# Substitutions in an antibody Fv against a RES family NAD+ phosphorylase

The target is a RES family NAD+ phosphorylase from Geoalkalibacter, or possibly one domain of it.

Target sequence: MQVYRIARAQFARDLSGEGAALFGGRWNPRGEPLLYCANSTALAALEVLVHIDASLGLPKLARVTIEVPDEWIDPRAPIFFADERQCLRHGTNWLRSGESLCLKVLSATLPPVATDSFNLLINPAHPAFAAIHLLDARAFEFDSRLF

Starting Fv, with heavy (HC) and light (LC) variable domains each numbered sequentially: VH: DVQLQESGPSLVKPSQTLSLTCSVTGDSITKKAWSWIRKFPGNRLEYMGYVLTEELTGYNPSLKSRISITRDTSKNQYYLDLNSVTTEDTATYYCANYPPTYWGQGTLVTVSA VL: DIVLTQSPATLSVTPGNSVSLSCRASQSVYSKLHWYQQKSHESPRLLIKAADDLASGIPSRFSGSGSGTDFTLSINSVETEDFGMYFCQQYFGGLSTFGGGTKLEIK

The predicted pose of the binder on its target:
């Protein structure tokens, strides 16, 4: 399966999850690295778009394409919690267990409808992380009409 | 209820290959990583390596030229081969999951002439 | 290769007193660090998961703290059954390593 990130161009090839570890995120506490990917470019872009302040200048971004072998992806439906505290608790427990490479979750940027748009969370500390491949990192720009 | 059981020889001569088996019950060994760890007589623990798939293994650099960790998914077993042993390889050998939370009981292997 | 340095190598304590054991990593392992107790002739016993999460069945006198490169195992009011070896282990990035251990012994 191919998954996508939209990241600052200078960090596009860094798959360590250090940014998430430094600041924390919806599914990881501070101190726990986590790689956030989406199953489509559109979802990856939306995840970034909701945080852009165009008055501060548009950042230089890249679209990162990552291949994750299907054997490491649970075919069951993505999980969803409306409460951010539940997301953080579940993600923290999952990361600390170290037992699986990936967790499928619904995006908070979309209504919790059927499972065709999801984020794939990837645990950089899992030994199967060596099996993922960076396929491509190309410049990405939002259409100016979005601002 | 995951259980791990080590089996193999308790005595190996110097220069031979030490071969151990870990039998896993209560879980499938597929899609998970599995470890070998040893404890030396001075109570020092050494992580030897893991196997995830036939193509995905990780070995302690100090052992990399001598160690092989393999698996047989049809038997739900994984294996340790340590080549060219010396008396300094005398240790209690443990199998464990990854990260190690379930451990086997351990098997003492003595290397002596 | 991530090196874990434990200190002190040996710690002598009178039962009832409290102690702290140190583990320092050569690079950040974030919170990916376990603490184990090992008594003679036994398999290692998991005490603390992921730096600070007390393992099931472990007495509350044990606690862990730290992240990144500096970690501490604390034992409040040491009991006689607590004497033995203590190891830290990192599990960041697949290939794990153990610290050299701290021996906790009766003073």
């Amino acid at each position: 399966m191919q998954v996508y990130r939209i990241a600052r161009a200078q960090f596009a090839r860094d798959l360590s999850g250090e940014g998430a570890a430094l600041f924390g995120g919806r599914w990881n506490p501070r101190g726990e690295p986590l790689l956030y990917c989406a199953n489509s470019t559109a979802l990856a872009a939306l995840e970034v778009l909701v945080h852009i302040d165009a008055s501060l200048g548009l950042p230089k971004l890249a679209r990162v394409t990552i291949e994750v072998p299907d054997e490491w992806i649970d075919p069951r439906a993505p999980i969803f919690f409306a409460d951010e505290r539940q997301c953080l608790r579940h993600g923290t427990n999952w990361l600390r267990s170290g037992e699986s490479l990936c967790l499928k979750v619904l995006s908070a940027t979309l209504p919790p409808v059927a499972t065709d748009s999801f984020n794939l969370l990837i645990n950089p500390a899992h030994p199967a992380f060596a099996a993922i491949h960076l396929l491509d990192a190309r410049a990405f720009e939002f259409d100016s009409r979005l601002f | 209820d995951v259980q791990l059981q080590e089996s193999g020889p308790s005595l190996v001569k110097p220069s031979q290959t030490l071969s151990l088996t870990c039998s896993v019950t209560g879980d499938s060994i597929t899609k998970k990583a599995w470890s070998w760890i040893r404890k030396f007589p001075g109570n020092r623990l050494e992580y030897m390596g893991y196997v995830l798939t036939e193509e995905l293994t990780g070995y302690n650099p100090s052992l990399k030229s001598r160690i092989s960790i393999t698996r047989d998914t049809s038997k739900n077993q994984y294996y340790l081969d340590l080549n060219s042993v010396t008396t300094e390889d005398t240790a209690t050998y443990y199998c464990a999951n990854y990260p190690p939370t379930y451990w086997g009981q351990g098997t003492l292997v003595t290397v002596s002439a | 290769d991530i090196v874990l340095t434990q200190s002190p190598a040996t710690l002598s304590v009178t039962p009832g007193n409290s102690v702290s054991l140190s583990c320092r990593a050569s690079q950040s392992v974030y919170s990916k660090l376990h603490w184990y107790q090992q008594k003679s002739h036994e398999s290692p016993r998991l005490l603390i998961k992921a730096a600070d999460d007390l393992a099931s069945g472990i007495p509350s006198r044990f606690s862990g703290s730290g992240s990144g490169t500096d970690f501490t195992l604390s034992i409040n009011s040491v009991e006689t059954e607590d004497f033995g070896m203590y190891f830290c282990q990192q599990y960041f990035g697949g290939l794990s390593t153990f610290g050299g251990g701290t021996k906790l012994e009766i003073k």

All structures and outcomes here are computed predictions, and none is a laboratory measurement.

Round 1. Judged against the reference (the best design so far, here the starting Fv), LC Y30R is predicted to bind far more weakly. In CDR-L1, the tyrosine hydrogen bonds to target E18 and packs against E18, A21, G31 and P33. With arginine, the Fv has no reliable placement. A positive charge near a glutamate might seem attractive, but it apparently cannot replace a flat ring with a hydroxyl at its tip.

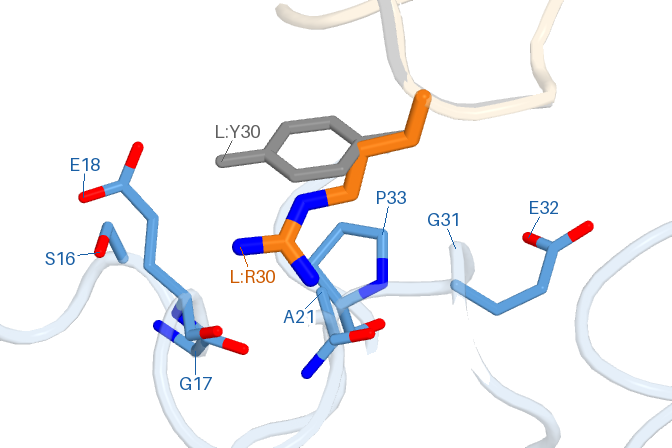
LC Y30R laid onto the earlier design's pose near target E18, G31 and P33, with the old side chain gray, the new one orange and target residues blue. These views use one predicted model apiece and draw its polar contacts as dashes; only those that persist from model to model count as bonds in the text.

Round 2. HC A33E, when placed in the reference, shifts predicted binding sharply for the worse. This CDR-H1 alanine only grazes target P127, and the glutamate variant cannot be positioned with confidence. A longer, charged side chain is probably hard to accommodate beside a nonpolar proline ring.

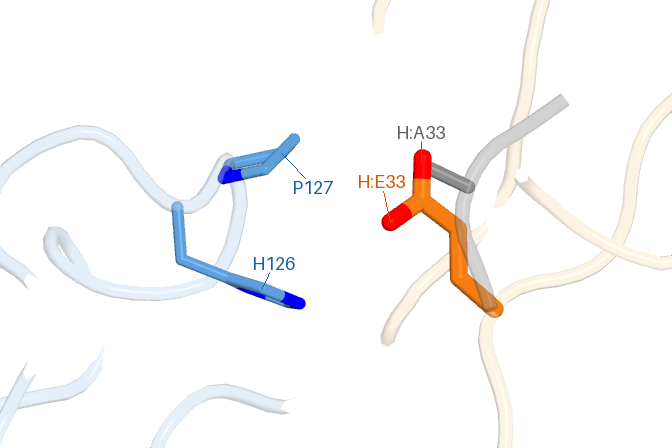
HC A33E beside target H126 and P127.

Round 3. The Fv bearing LC D52S is expected to bind about as well as the reference. The CDR-L2 aspartate forms a salt bridge with target R96, which serine scarcely reaches. Neighboring LC D53 takes up the bridge, however, and this likely offsets the loss. The reference keeps LC D52.

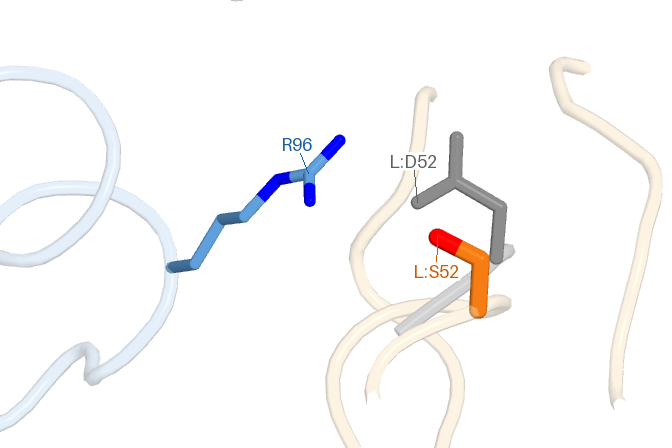
LC D52S beside target R96.

Round 4. If LC Y30M is adopted, the reference remains much the better binder in the prediction. The tyrosine's hydrogen bond to target E18 and its packing around G31 and P33 give way to an uncertain pose. Methionine is hydrophobic but, like arginine, flexible and not aromatic, which suggests that the ring, its hydroxyl or both matter here.

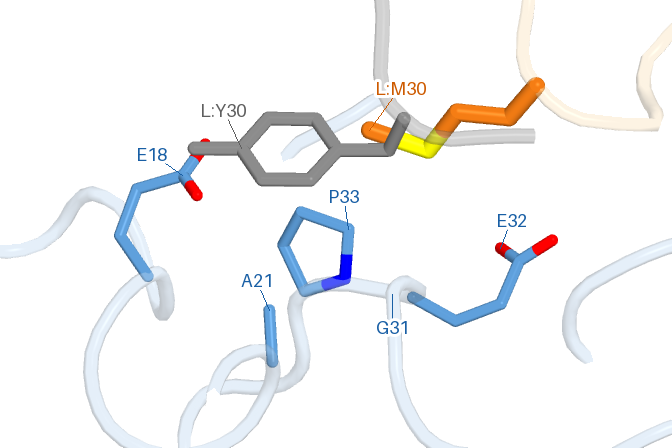
LC Y30M near target E18, A21, G31 and P33.

Round 5. Compared with the reference, HC L52Y confers greatly diminished predicted binding. This CDR-H2 leucine rests against target W72, P127 and A128, all in helices. No dependable pose emerges with tyrosine, whose long, rigid ring may be too large for the space among them.

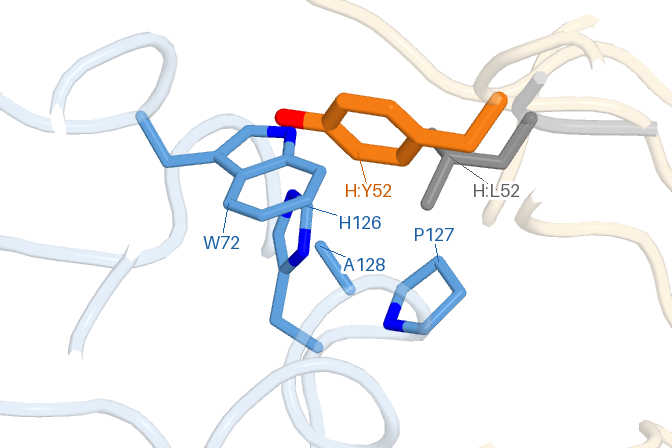
HC L52Y among target W72, P127 and A128.

Round 6. Placing LC G94T in the reference causes a large unfavorable shift in modelled binding. The CDR-L3 glycine lightly brushes target A125 and P127, whereas the threonine variant has no settled position. Glycine permits close approach and unusual backbone angles, and a branched side chain could interfere with either.

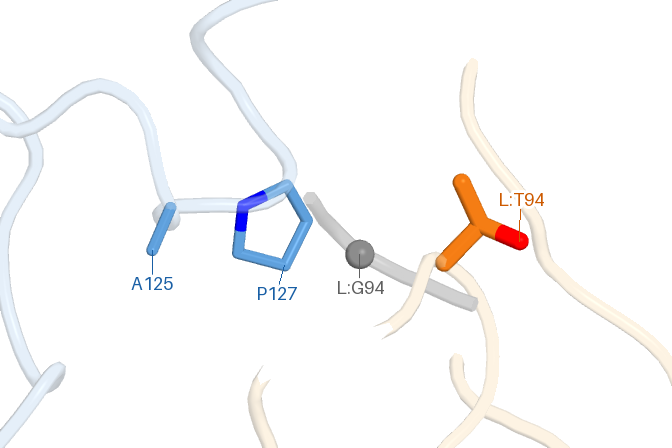
LC G94T near target A125 and P127.

Round 7. The Fv carrying LC K32Y is predicted to hold the target better than the reference does. The CDR-L1 lysine makes a salt bridge with target E32 and packs on A125. Tyrosine gives up the bridge and keeps the packing. A broad, rigid ring may cover this surface better than a mobile lysine, and exposed salt bridges often contribute little. This variant becomes the reference.

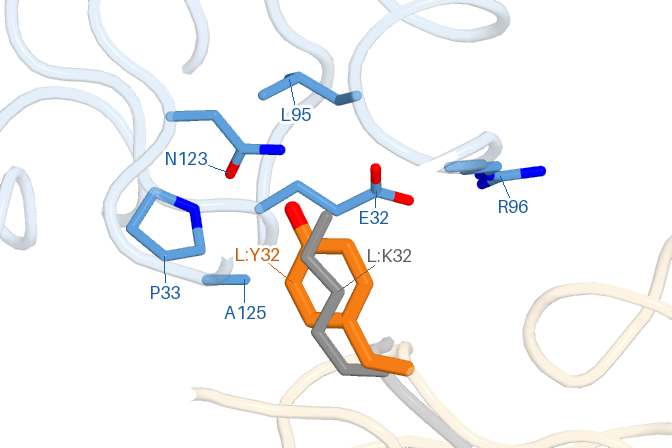
LC K32Y with target E32, R96 and A125.

Round 8. If HC K31G goes ahead, the reference is roughly matched in predicted binding. The CDR-H1 lysine only skims target W72 and E99, and glycine remains marginally near W72. HC L56 loses its packing on W72, without evident cost. The lysine seems to contribute little, but the reference is unchanged.

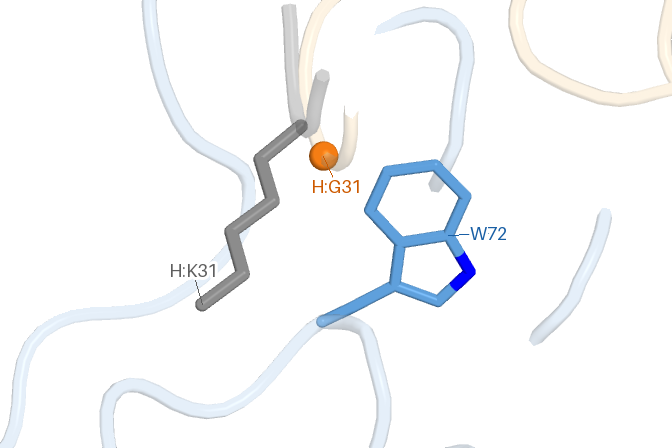
HC K31G near target W72.

Round 9. Against the reference, LC G93L confers weaker computed binding. The backbone of this CDR-L3 glycine hydrogen bonds to the backbone of target A125. Leucine makes no consistent contact, and HC L56 also leaves W72. The added side chain probably disturbs the loop shape that brings the backbones together. LC G93 stays.

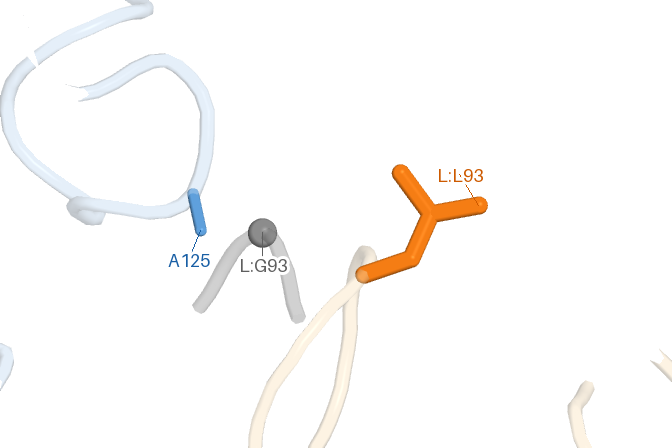
LC G93L near target A125.

Round 10. Introduced into the reference, HC Y98W shifts predicted binding favorably. The CDR-H3 tyrosine packs on target P127, while tryptophan keeps that contact and extends to G98 and H126. Aromatic faces pack well against proline and exposed backbone, so the larger indole plausibly fills space that tyrosine leaves open. The substitution joins LC K32Y in the reference.

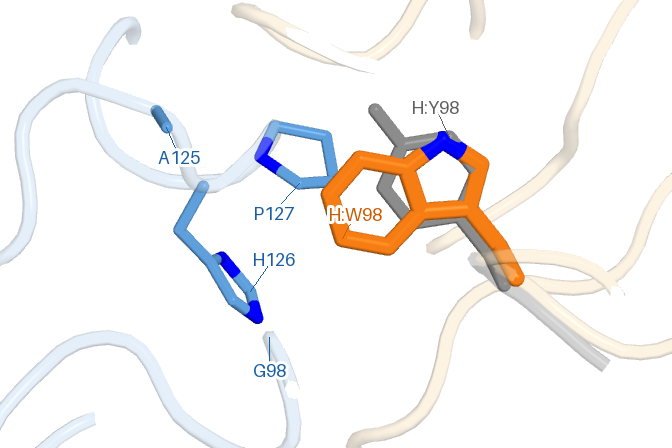
HC Y98W with target G98, H126 and P127.

Round 11. The Fv bearing HC K31G, now alongside HC W98, is expected to bind about as well as the reference. Lysine makes glancing contact with target E71 and W72, and glycine with E99. The position again appears peripheral, and the substitution is not kept.

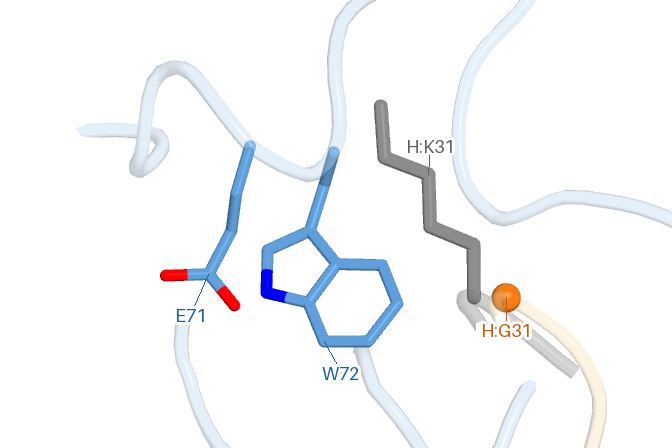
HC K31G near target E71 and W72.

Round 12. If HC T53N and LC D53T are made together, the reference is predicted to be outperformed. In CDR-H2, threonine's packing on target W72 is exchanged for an asparagine hydrogen bond to E71, a natural pairing of amide and carboxylate. In CDR-L2, an aspartate with no lasting contact becomes a threonine at the fringe of target R96. The hydrogen bond is a plausible explanation, but neither substitution is tested alone. Both enter the reference.

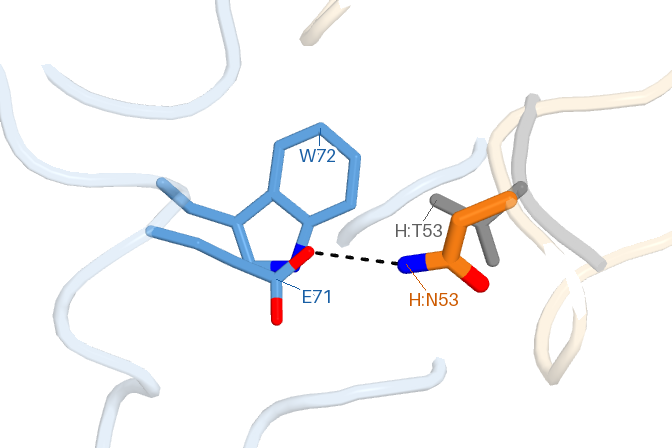
HC T53N beside target E71 and W72.

Round 13. Judged against the reference, HC T30K with HC L52V confers diminished predicted binding. Neither threonine nor lysine at position 30 in CDR-H1 engages the target steadily. Valine at 52 keeps leucine's contacts with target W72 and P127 but falls short of A128, and HC L56 moves from W72 to A128. Looser packing may be responsible, although the pair cannot be separated here. Neither is kept.

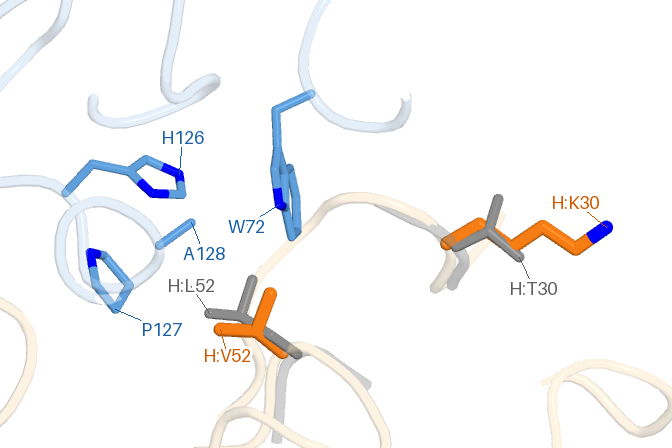
HC L52V and HC T30K, with target W72, P127 and A128.

Round 14. LC Y91Q, placed in the reference, shifts modelled binding strongly downward. The CDR-L3 tyrosine hydrogen bonds to the backbone of target R96, whereas glutamine merely brushes A125. Contacts are also lost between HC W98 and target H126, HC P99 and target S97, and LC S31 and target E32. Gains elsewhere, including a hydrogen bond from LC T53 to target R96, do not compensate. The tyrosine probably helps to seat both chains, and it is retained.

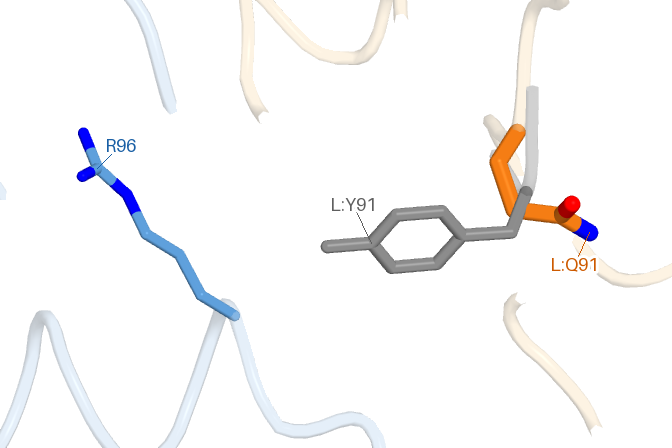
LC Y91Q near target R96.

Round 15. The Fv carrying HC K31G and HC L52V is predicted to bind less well than the reference. Position 31 stays marginal, while valine again misses target A128 and HC L56 again trades W72 for A128. LC Y30 gains packing on target G31, and LC F92 loses it on P124. Because HC K31G alone is neutral in earlier references and HC L52V recurs from round 13, valine is the likelier cause. The reference stands.

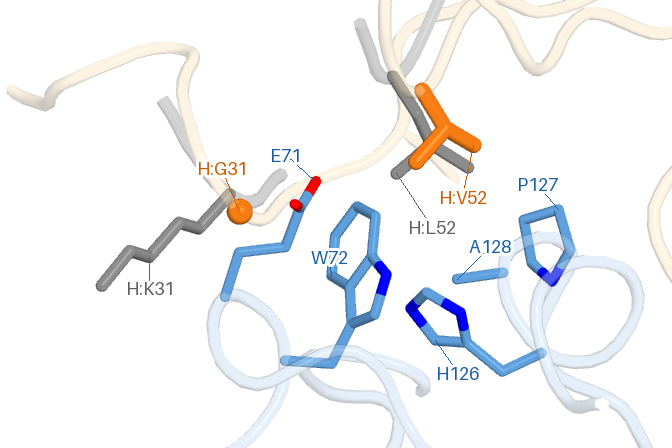
HC L52V and HC K31G, with target E71, W72, P127 and A128.

Round 16. If LC S31G and LC G94F go in together, the reference is by far the better predicted binder. Glycine at 31 in CDR-L1 loses serine's hydrogen bond and packing with target E32, although LC Y32 now bonds to that glutamate. Phenylalanine at 94 packs on target A125, H126 and P127, where glycine only grazes P127. Despite some added packing elsewhere, the hydrogen bonds from HC N53 to target E71 and LC Y30 to target E18 disappear, as does HC L56's contact with W72. The new ring may push the Fv out of register, but either substitution could be at fault, and neither is kept.

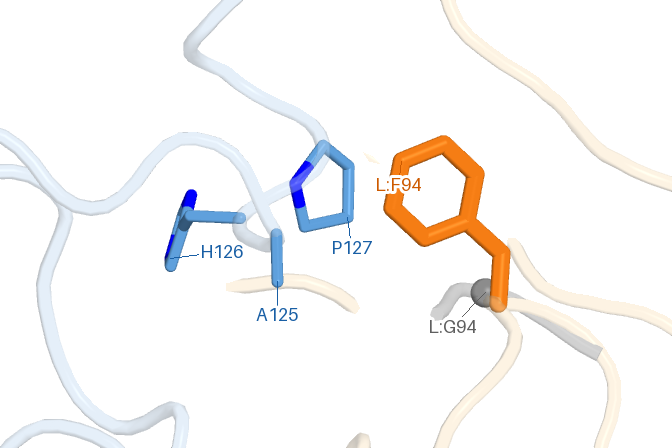
LC G94F with target A125, H126 and P127, the old binder laid onto the new pose.

The best design overall is the reference from round 12, carrying HC T53N, HC Y98W, LC K32Y and LC D53T. It is predicted to bind far better than the starting Fv, with a confidently modelled interface.

Final sequence: VH: DVQLQESGPSLVKPSQTLSLTCSVTGDSITKKAWSWIRKFPGNRLEYMGYVLNEELTGYNPSLKSRISITRDTSKNQYYLDLNSVTTEDTATYYCANWPPTYWGQGTLVTVSA VL: DIVLTQSPATLSVTPGNSVSLSCRASQSVYSYLHWYQQKSHESPRLLIKAADTLASGIPSRFSGSGSGTDFTLSINSVETEDFGMYFCQQYFGGLSTFGGGTKLEIK

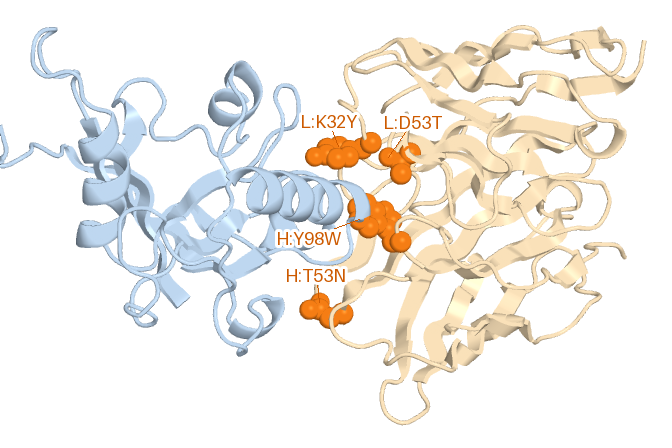
The whole final complex, with the target pale blue, the binder pale orange and side chains that differ from the start as orange spheres.

On this target, the predictions favor aromatic and nonpolar packing along P124 to A128 and the neighboring W72 and R96 to G98. Tryptophan is preferred to tyrosine at HC 98, and tyrosine to lysine at LC 32, where it packs on target R96 and A125 in the final model. HC 52 appears to need leucine's intermediate size. HC Y50, HC L56, HC P99, LC A50 and LC F92 complete the packing, though none is varied.

The favored polar contacts come from LC Y30 to target E18 and from LC Y91 and LC G93 to the target backbone at R96 and A125. HC N53 with target E71 and LC S31 with target E32 have less direct support. An aspartate in CDR-L2 suits target R96, while HC 31 seems tolerant.

The predictions argue against replacing the tyrosines at LC 30 and 91 with flexible side chains, putting glutamate at HC 33, or enlarging the glycines at LC 93 and 94, even where a larger residue offers new contacts.